The binder covers a patch of bacterial PurS, a subunit of phosphoribosylformylglycinamidine synthase, where largely nonpolar loops meet helices and strands bearing several charged side chains.

Target sequence: MKARIFVTLKGGVLDPQGKAIHHALEGLGFGGVNDVRAGKLIELDLADGTSDEDIDAMCRKLLANTVIENYRIEKVA

Starting minibinder, 83 residues: SRERLERLFYYFLDYLRENAGISDSDARELEELYSYLDDDDTDEEVYLFIYYIVYDAAWGRMSAEELQELIRLMNEALEEVRQ

Co-folded model of the target and the binder:
């Protein structure tokens, strides 16, 4: 089975990569970009029958840092 | 203060050199990211920005145990910043 983990920064956390990307886009002539926020997609290839609780524990223990990040789990058939 | 926060940034940058094997080129990229902070950002916003830079750079370059120790250190410093 496969799962997709969407990891994003919490509101109120400044995004260093977003600032760098925004600066670069302005330098390339894309001055109409108002803000940039970047996140991570982590794709897991899991043993069949892996529980939702185990996937969530992977996120809380390693894949996301909940001090600064939110995560969303999407299971793919 | 901003001076204390800058010292924390360089403390964690050195930590990454010693424990995550980041190159001098990697370190300069992190310094460039740090340079995007504004003078009027709050101490907590500045520290959480540093936190993210260091965490993201460490991710995938350390064992899970090493990363958890780094996170513990960063969380301790966050408590001090919030006081």
């Amino acid at each position: 089975m496969k799962a997709r983990i969407f990891v994003t920064l919490k509101g109120g956390v400044l995004d260093p990569q977003g600032k760098a990307i925004h600066h670069a886009l302005e330098g390339l002539g894309f001055g109409g970009v108002n803000d940039v926020r970047a996140g991570k997609l982590i794709e897991l290839d899991l043993a069949d029958g892996t529980s939702d609780e185990d996937i969530d524990a992977m996120c809380r223990k390693l894949l996301a840092n909940t001090v600064i990040e939110n995560y969303r789990i999407e299971k793919v058939a | 203060s901003r001076e204390r926060l800058e010292r924390l940034f360089y403390y964690f940058l050195d930590y990454l050199r010693e424990n995550a094997g980041i190159s001098d080129s990697d370190a300069r990229e992190l310094e460039e990211l740090y340079s995007y902070l504004d003078d009027d950002d709050t101490d907590e916003e500045v520290y959480l920005f540093i936190y993210y830079i260091v965490y993201d750079a460490a991710w995938g370059r350390m064992s899970a145990e090493e990363l958890q120790e780094l996170i513990r250190l960063m969380n301790e410093a966050l408590e001090e910043v919030r006081q």

All structures and binding verdicts here come from computation, not experiment. Each step makes one swap in the binder and compares it with the reference, the best design so far.

## Step 1: F49V

Binder F49, in helix 3, lies against target L14, P16 and K19. What does F49V do?

Prediction: Computed binding is about level, so F49 stays. Valine keeps target L14 and P16 but loses K19, while binder L33 and Y52 reach target Q17, perhaps in compensation.

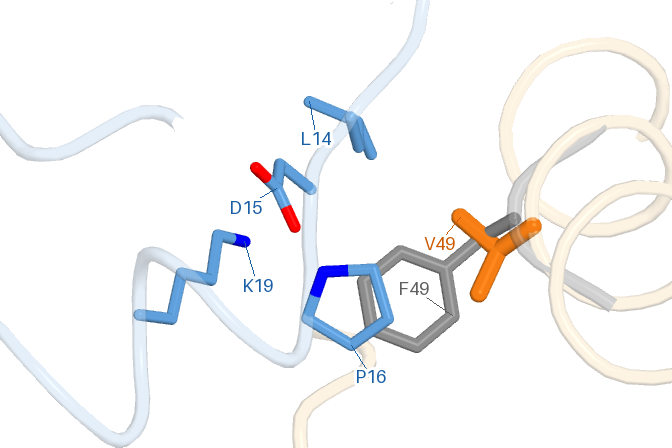
F49V, with the old side chain gray, the new one orange and target L14, D15, P16 and K19 blue. Throughout, dashed lines are the polar contacts of just the one model drawn; the text counts only contacts that most of the models share.

## Step 2: Y55H

In helix 3, binder Y55 rests on target N65. How does Y55H compare?

Prediction: The swap is expected to hurt. Histidine still meets N65, but contacts with target H23 and I42 and a hydrogen bond to the K61 backbone vanish elsewhere, suggesting that the binder shifts.

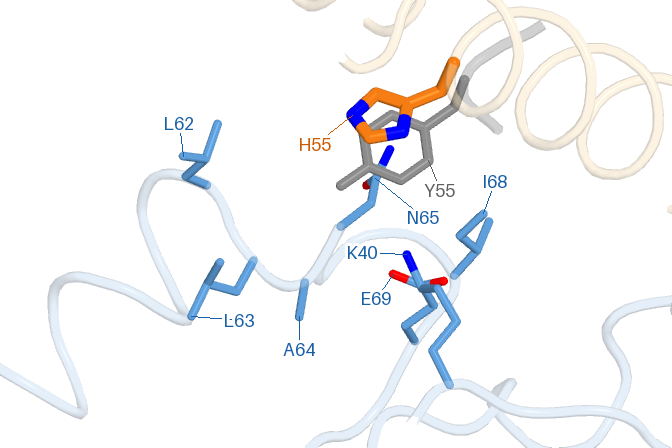
Y55H near target N65, I68 and E69.

## Step 3: Y55F

What if Y55F removes just the hydroxyl from that tyrosine on target N65?

Prediction: Computed binding goes down, and Y55 stays. The model cannot place this variant reliably, so contacts offer no explanation.

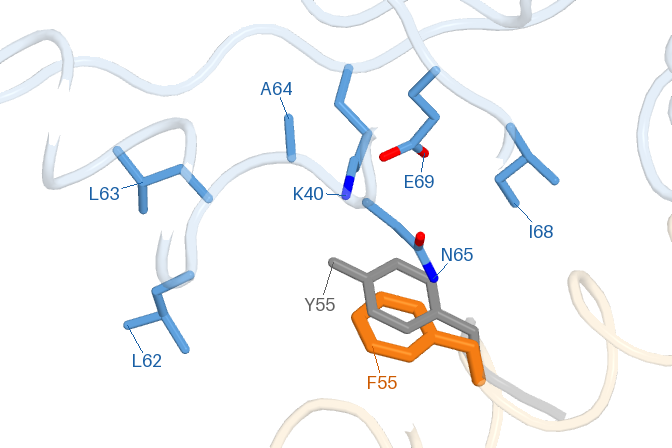
Y55F beside target N65 and I68.

## Step 4: Y36G

Binder Y36, in helix 2, covers target K19, A20 and H23. What happens when Y36G removes its side chain?

Prediction: The swap is predicted to be tolerated, without displacing the reference. Glycine only grazes K19 and some other contacts lapse, while binder Y55 gains target I68. The ring at 36 appears dispensable.

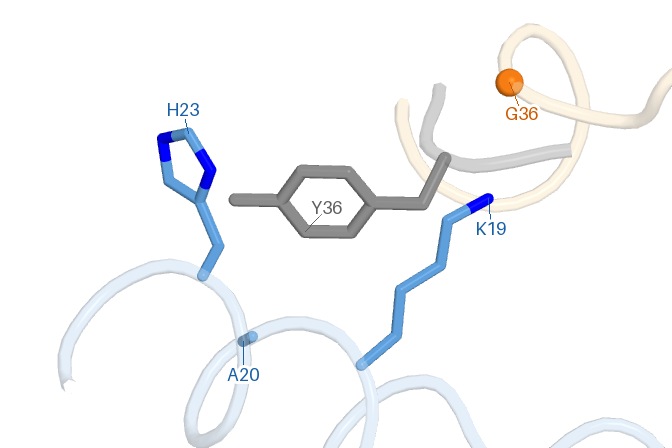
Y36G opposite target K19, A20 and H23.

## Step 5: L37A

Binder loop residue L37 just brushes target L14. Does L37A matter?

Prediction: Computed binding hardly moves, and the reference stands. Alanine has no lasting target contact, but there was probably little to lose.

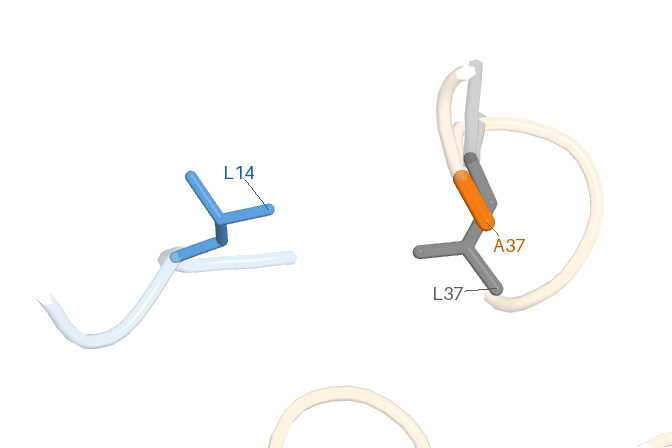
L37A beside target L14.

## Step 6: Y36E

Y36E puts an acid where tyrosine meets target K19, A20 and H23. What follows?

Prediction: Affinity is expected to stay similar, and Y36 remains. Glutamate finds no stable partner, even in the positive K19, again suggesting that this position contributes little.

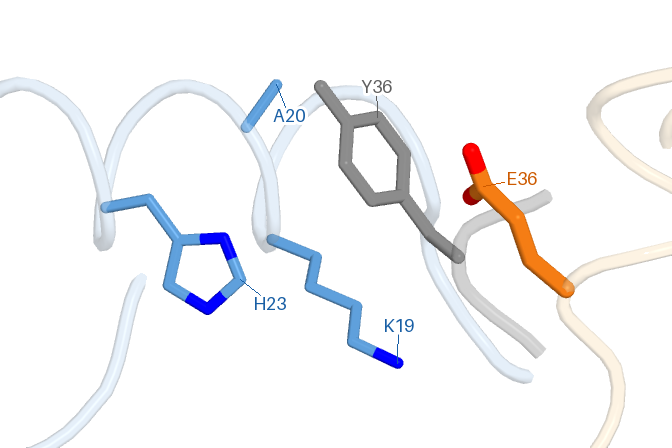
Y36E facing target K19, A20 and H23.

## Step 7: F49A

F49A leaves only a methyl where phenylalanine touches target L14, P16 and K19. How does it fare?

Prediction: It is expected to enhance affinity greatly and becomes the reference. Alanine retains L14 and P16. Binder L33 gains target Q17 and binder Y55 gains target I68, though binder Y52 leaves target P16. A very small side chain may let the helix settle in a way that branched valine does not.

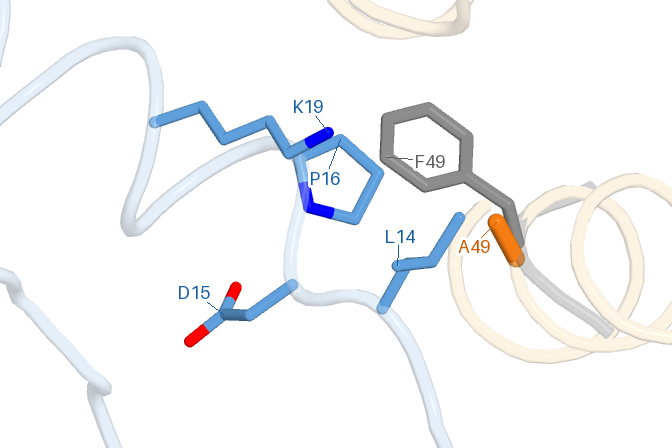
F49A with target L14, P16 and K19.

## Step 8: D41Y

Binder D41 touches target L14 from a loop. What is the effect of D41Y?

Prediction: Computed binding goes up, and Y41 joins A49 in the reference. Tyrosine keeps target L14 and hydrogen-bonds to K19. A ring with a polar tip plausibly suits this pairing of leucine and lysine.

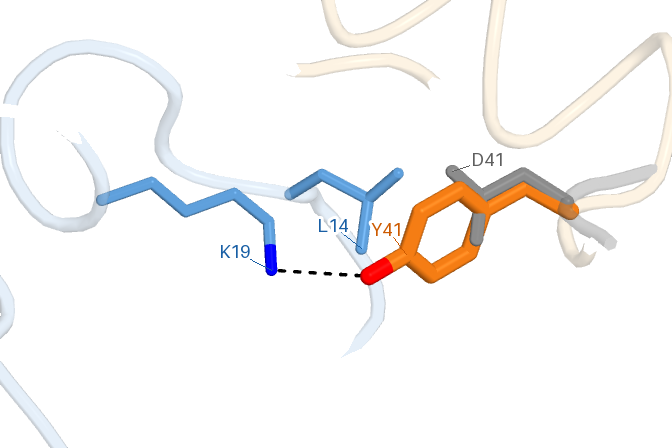
D41Y next to target L14 and K19.

## Step 9: Y55R

Binder Y55 now contacts target N65 and I68. What does a positive charge, through Y55R, bring?

Prediction: The swap is predicted to be very damaging. Arginine forms a salt bridge with target E69 but sits near positive K40 and abandons N65 and I68. Repulsion and lost packing likely outweigh the bridge.

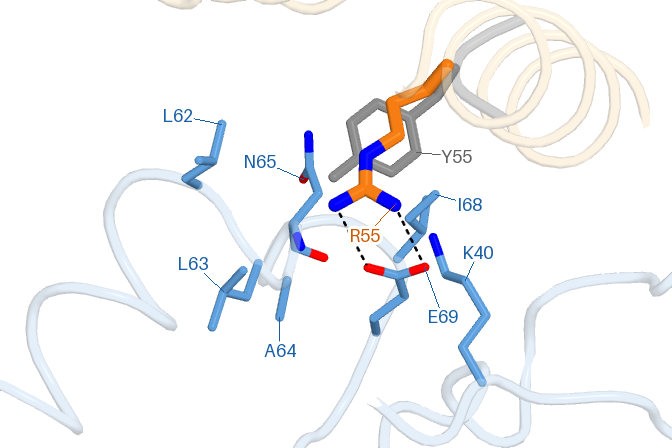
Y55R among target K40, N65, I68 and E69.

## Step 10: L33K

From helix 2, binder L33 leans on target P16 and Q17. Where does L33K land?

Prediction: It is inferior by the score. Lysine keeps P16 but loses Q17, and its charge may be poorly suited to the nonpolar proline ring.

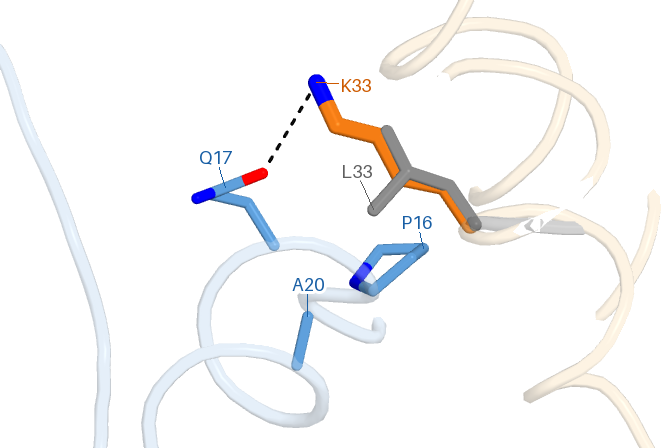
L33K near target P16, Q17 and A20.

## Step 11: Y51L

Binder Y51, in helix 3, hydrogen-bonds to target N65 and nestles against N65, V67 and I68. How does Y51L perform?

Prediction: It is expected to reduce affinity sharply. Leucine holds V67 and I68 but loses N65 entirely, and new nonpolar contacts from binder L37 and L48 apparently cannot compensate.

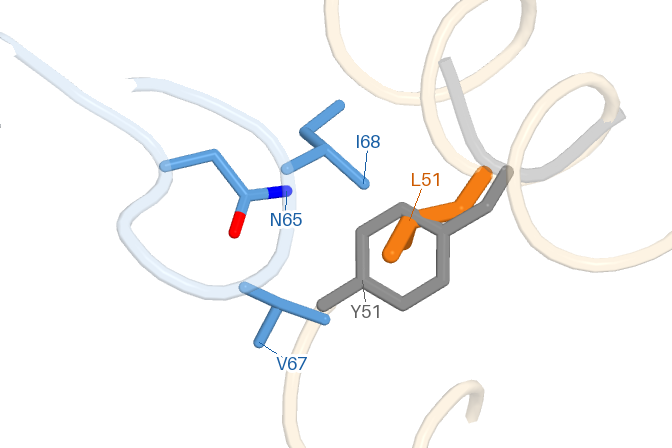
Y51L against target N65, V67 and I68.

## Step 12: I53K

Binder I53, also in helix 3, touches target P16. What comes of I53K?

Prediction: Computed binding goes down steeply. Lysine still reaches P16, so the contacts alone do not explain the drop. The cost of partly burying a charge might.

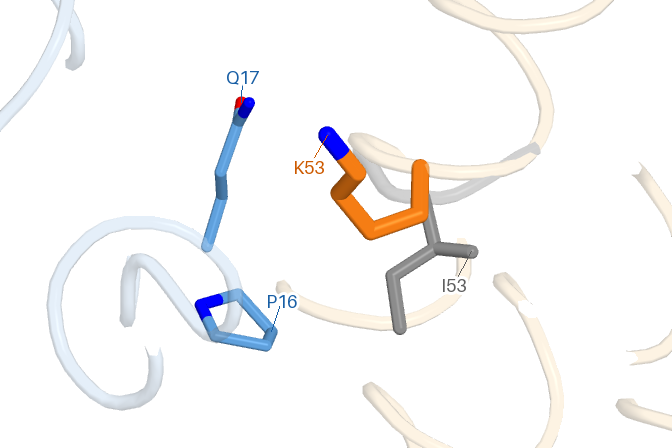
I53K beside target P16 and Q17.

## Step 13: Y51M

Y51M offers a flexible chain in place of the ring on target N65, V67 and I68. What is the result?

Prediction: It is far inferior by the score. Of those three, methionine retains only V67. As with leucine, the N65 hydrogen bond disappears, though neither swap separates the value of the hydroxyl from that of the ring.

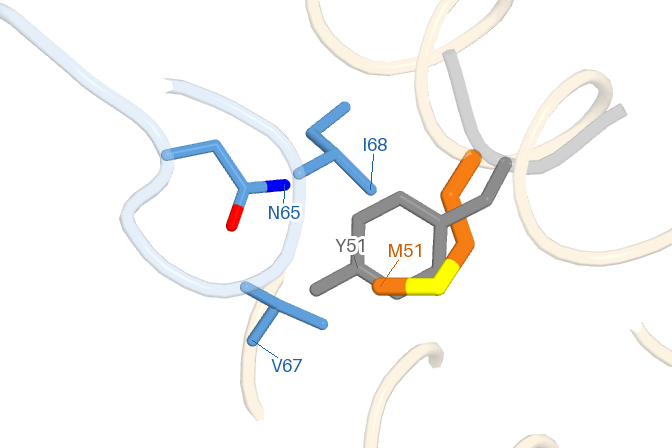
Y51M with target N65, V67 and I68.

## Step 14: D56P

Binder D56, in helix 3, makes only glancing contact with target Q17. Does D56P change anything?

Prediction: It is expected to hurt badly, and no dependable bound arrangement emerges. Proline lacks the backbone hydrogen used in helical bonding, so it may distort the binder's main contact helix.

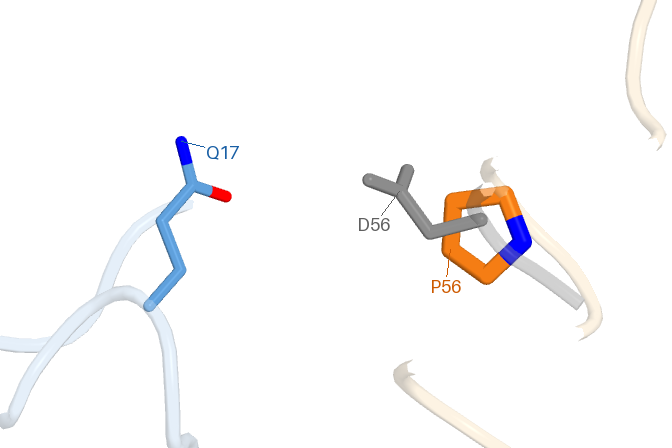
D56P near target Q17.

## Step 15: L37I

Binder L37 now skims target L14 and P16. What if L37I moves its branch point?

Prediction: The swap is predicted to be tolerated but is not carried forward. Isoleucine meets P16 more fully, seemingly to little effect.

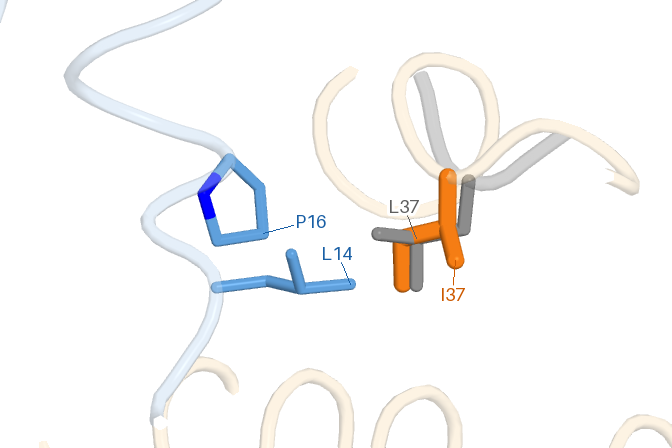
L37I alongside target L14 and P16.

## Step 16: Y52V

In helix 3, binder Y52 sits on target L9 and I68. How does Y52V compare?

Prediction: It is predicted to be advantageous, and V52 enters the reference. Valine keeps both partners and adds target P16, suggesting that a compact nonpolar group fits better. Elsewhere, binder Y41 settles against target K19, while binder D56 nears the similarly charged target E69.

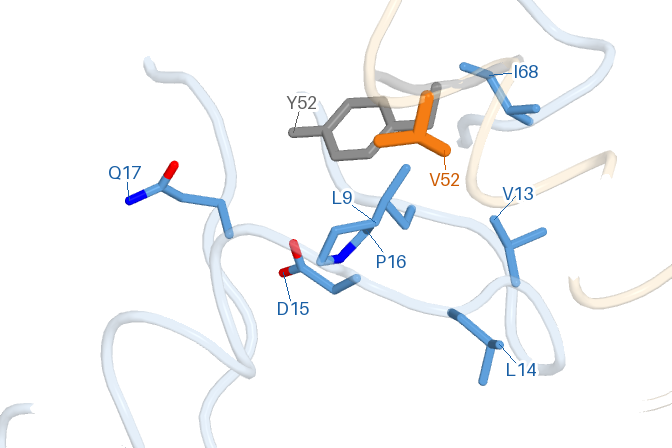
Y52V among target L9, P16 and I68.

## Step 17: Y36L

Binder Y36 still spans target K19, A20 and H23. What does Y36L do?

Prediction: The two are about equal by the score, so Y36 stays. Leucine keeps K19 and A20 without H23, consistent with an undemanding position.

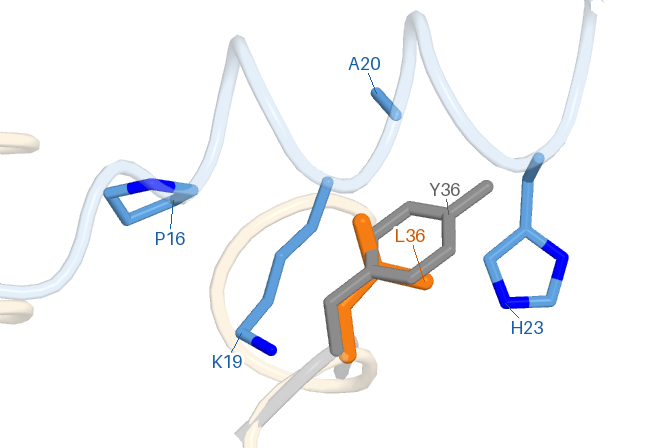
Y36L opposite target K19, A20 and H23.

## Step 18: L37V

L37V shortens the leucine at the fringe of target L14 and P16. What happens?

Prediction: Computed binding is essentially unchanged, as is the reference. Valine's contact with both is just as faint, which probably explains the indifference.

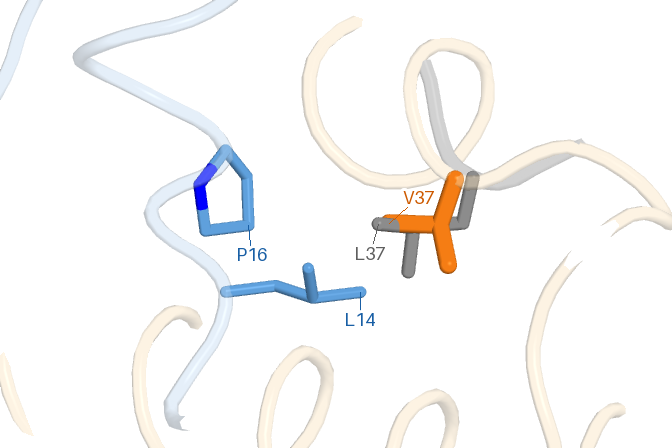
L37V near target L14 and P16.

## Step 19: V52E

Binder V52 contacts target L9, P16 and I68. How does V52E fare?

Prediction: It is expected to reduce affinity greatly, so V52 stays. Glutamate keeps L9 and I68, loses P16 and approaches target D15. Nonpolar surroundings and a neighbouring acid likely both penalize its charge.

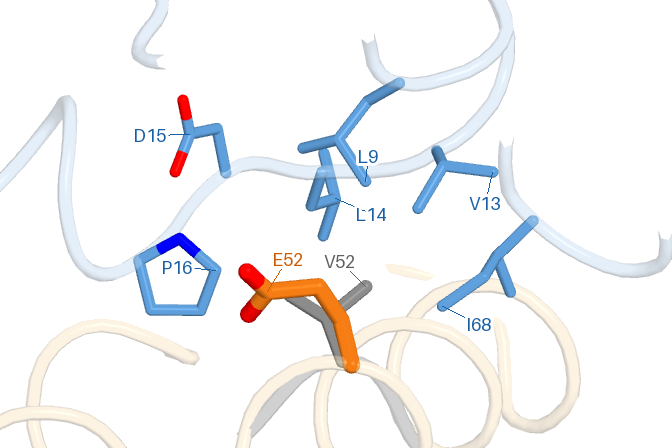
V52E amid target L9, D15, P16 and I68.

## What this target wants

The best design combines F49A, D41Y and Y52V. It is far superior to the start by the score, and its interface is modelled with confidence.

Final sequence: SRERLERLFYYFLDYLRENAGISDSDARELEELYSYLDDDYTDEEVYLAIYVIVYDAAWGRMSAEELQELIRLMNEALEEVRQ

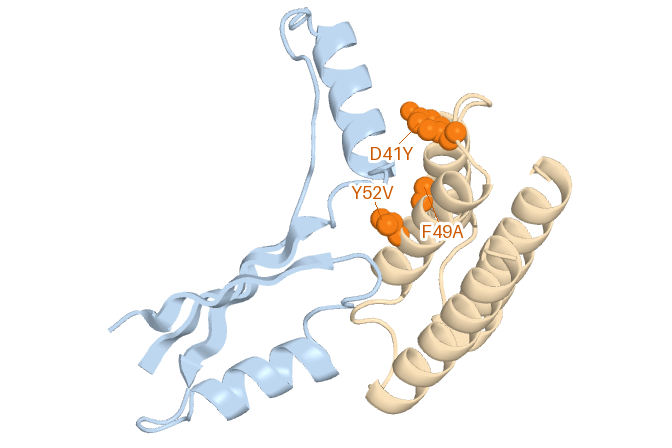
The final complex, with the target pale blue, the binder pale orange and the side chains changed from the start as orange spheres.

The predictions favor an interface built on binder helix 3. Compact nonpolar side chains suit the area around target L9, L14 and P16: alanine at binder position 49, valine at 52 and isoleucine at 53, supported by L33 from helix 2. Around target N65 and I68, tyrosine is preferred at binder positions 51 and 55 over every replacement tried.

From the binder loops, Y41 links target L14 and K19. Binder W59, never varied, touches target I42 and L63 and hydrogen-bonds to the L62 backbone. Binder positions 36 and 37 appear permissive.

The predictions argue against lysine at binder positions 33 and 53, glutamate at 52, proline at 56 and arginine at 55, even though that arginine gains a salt bridge.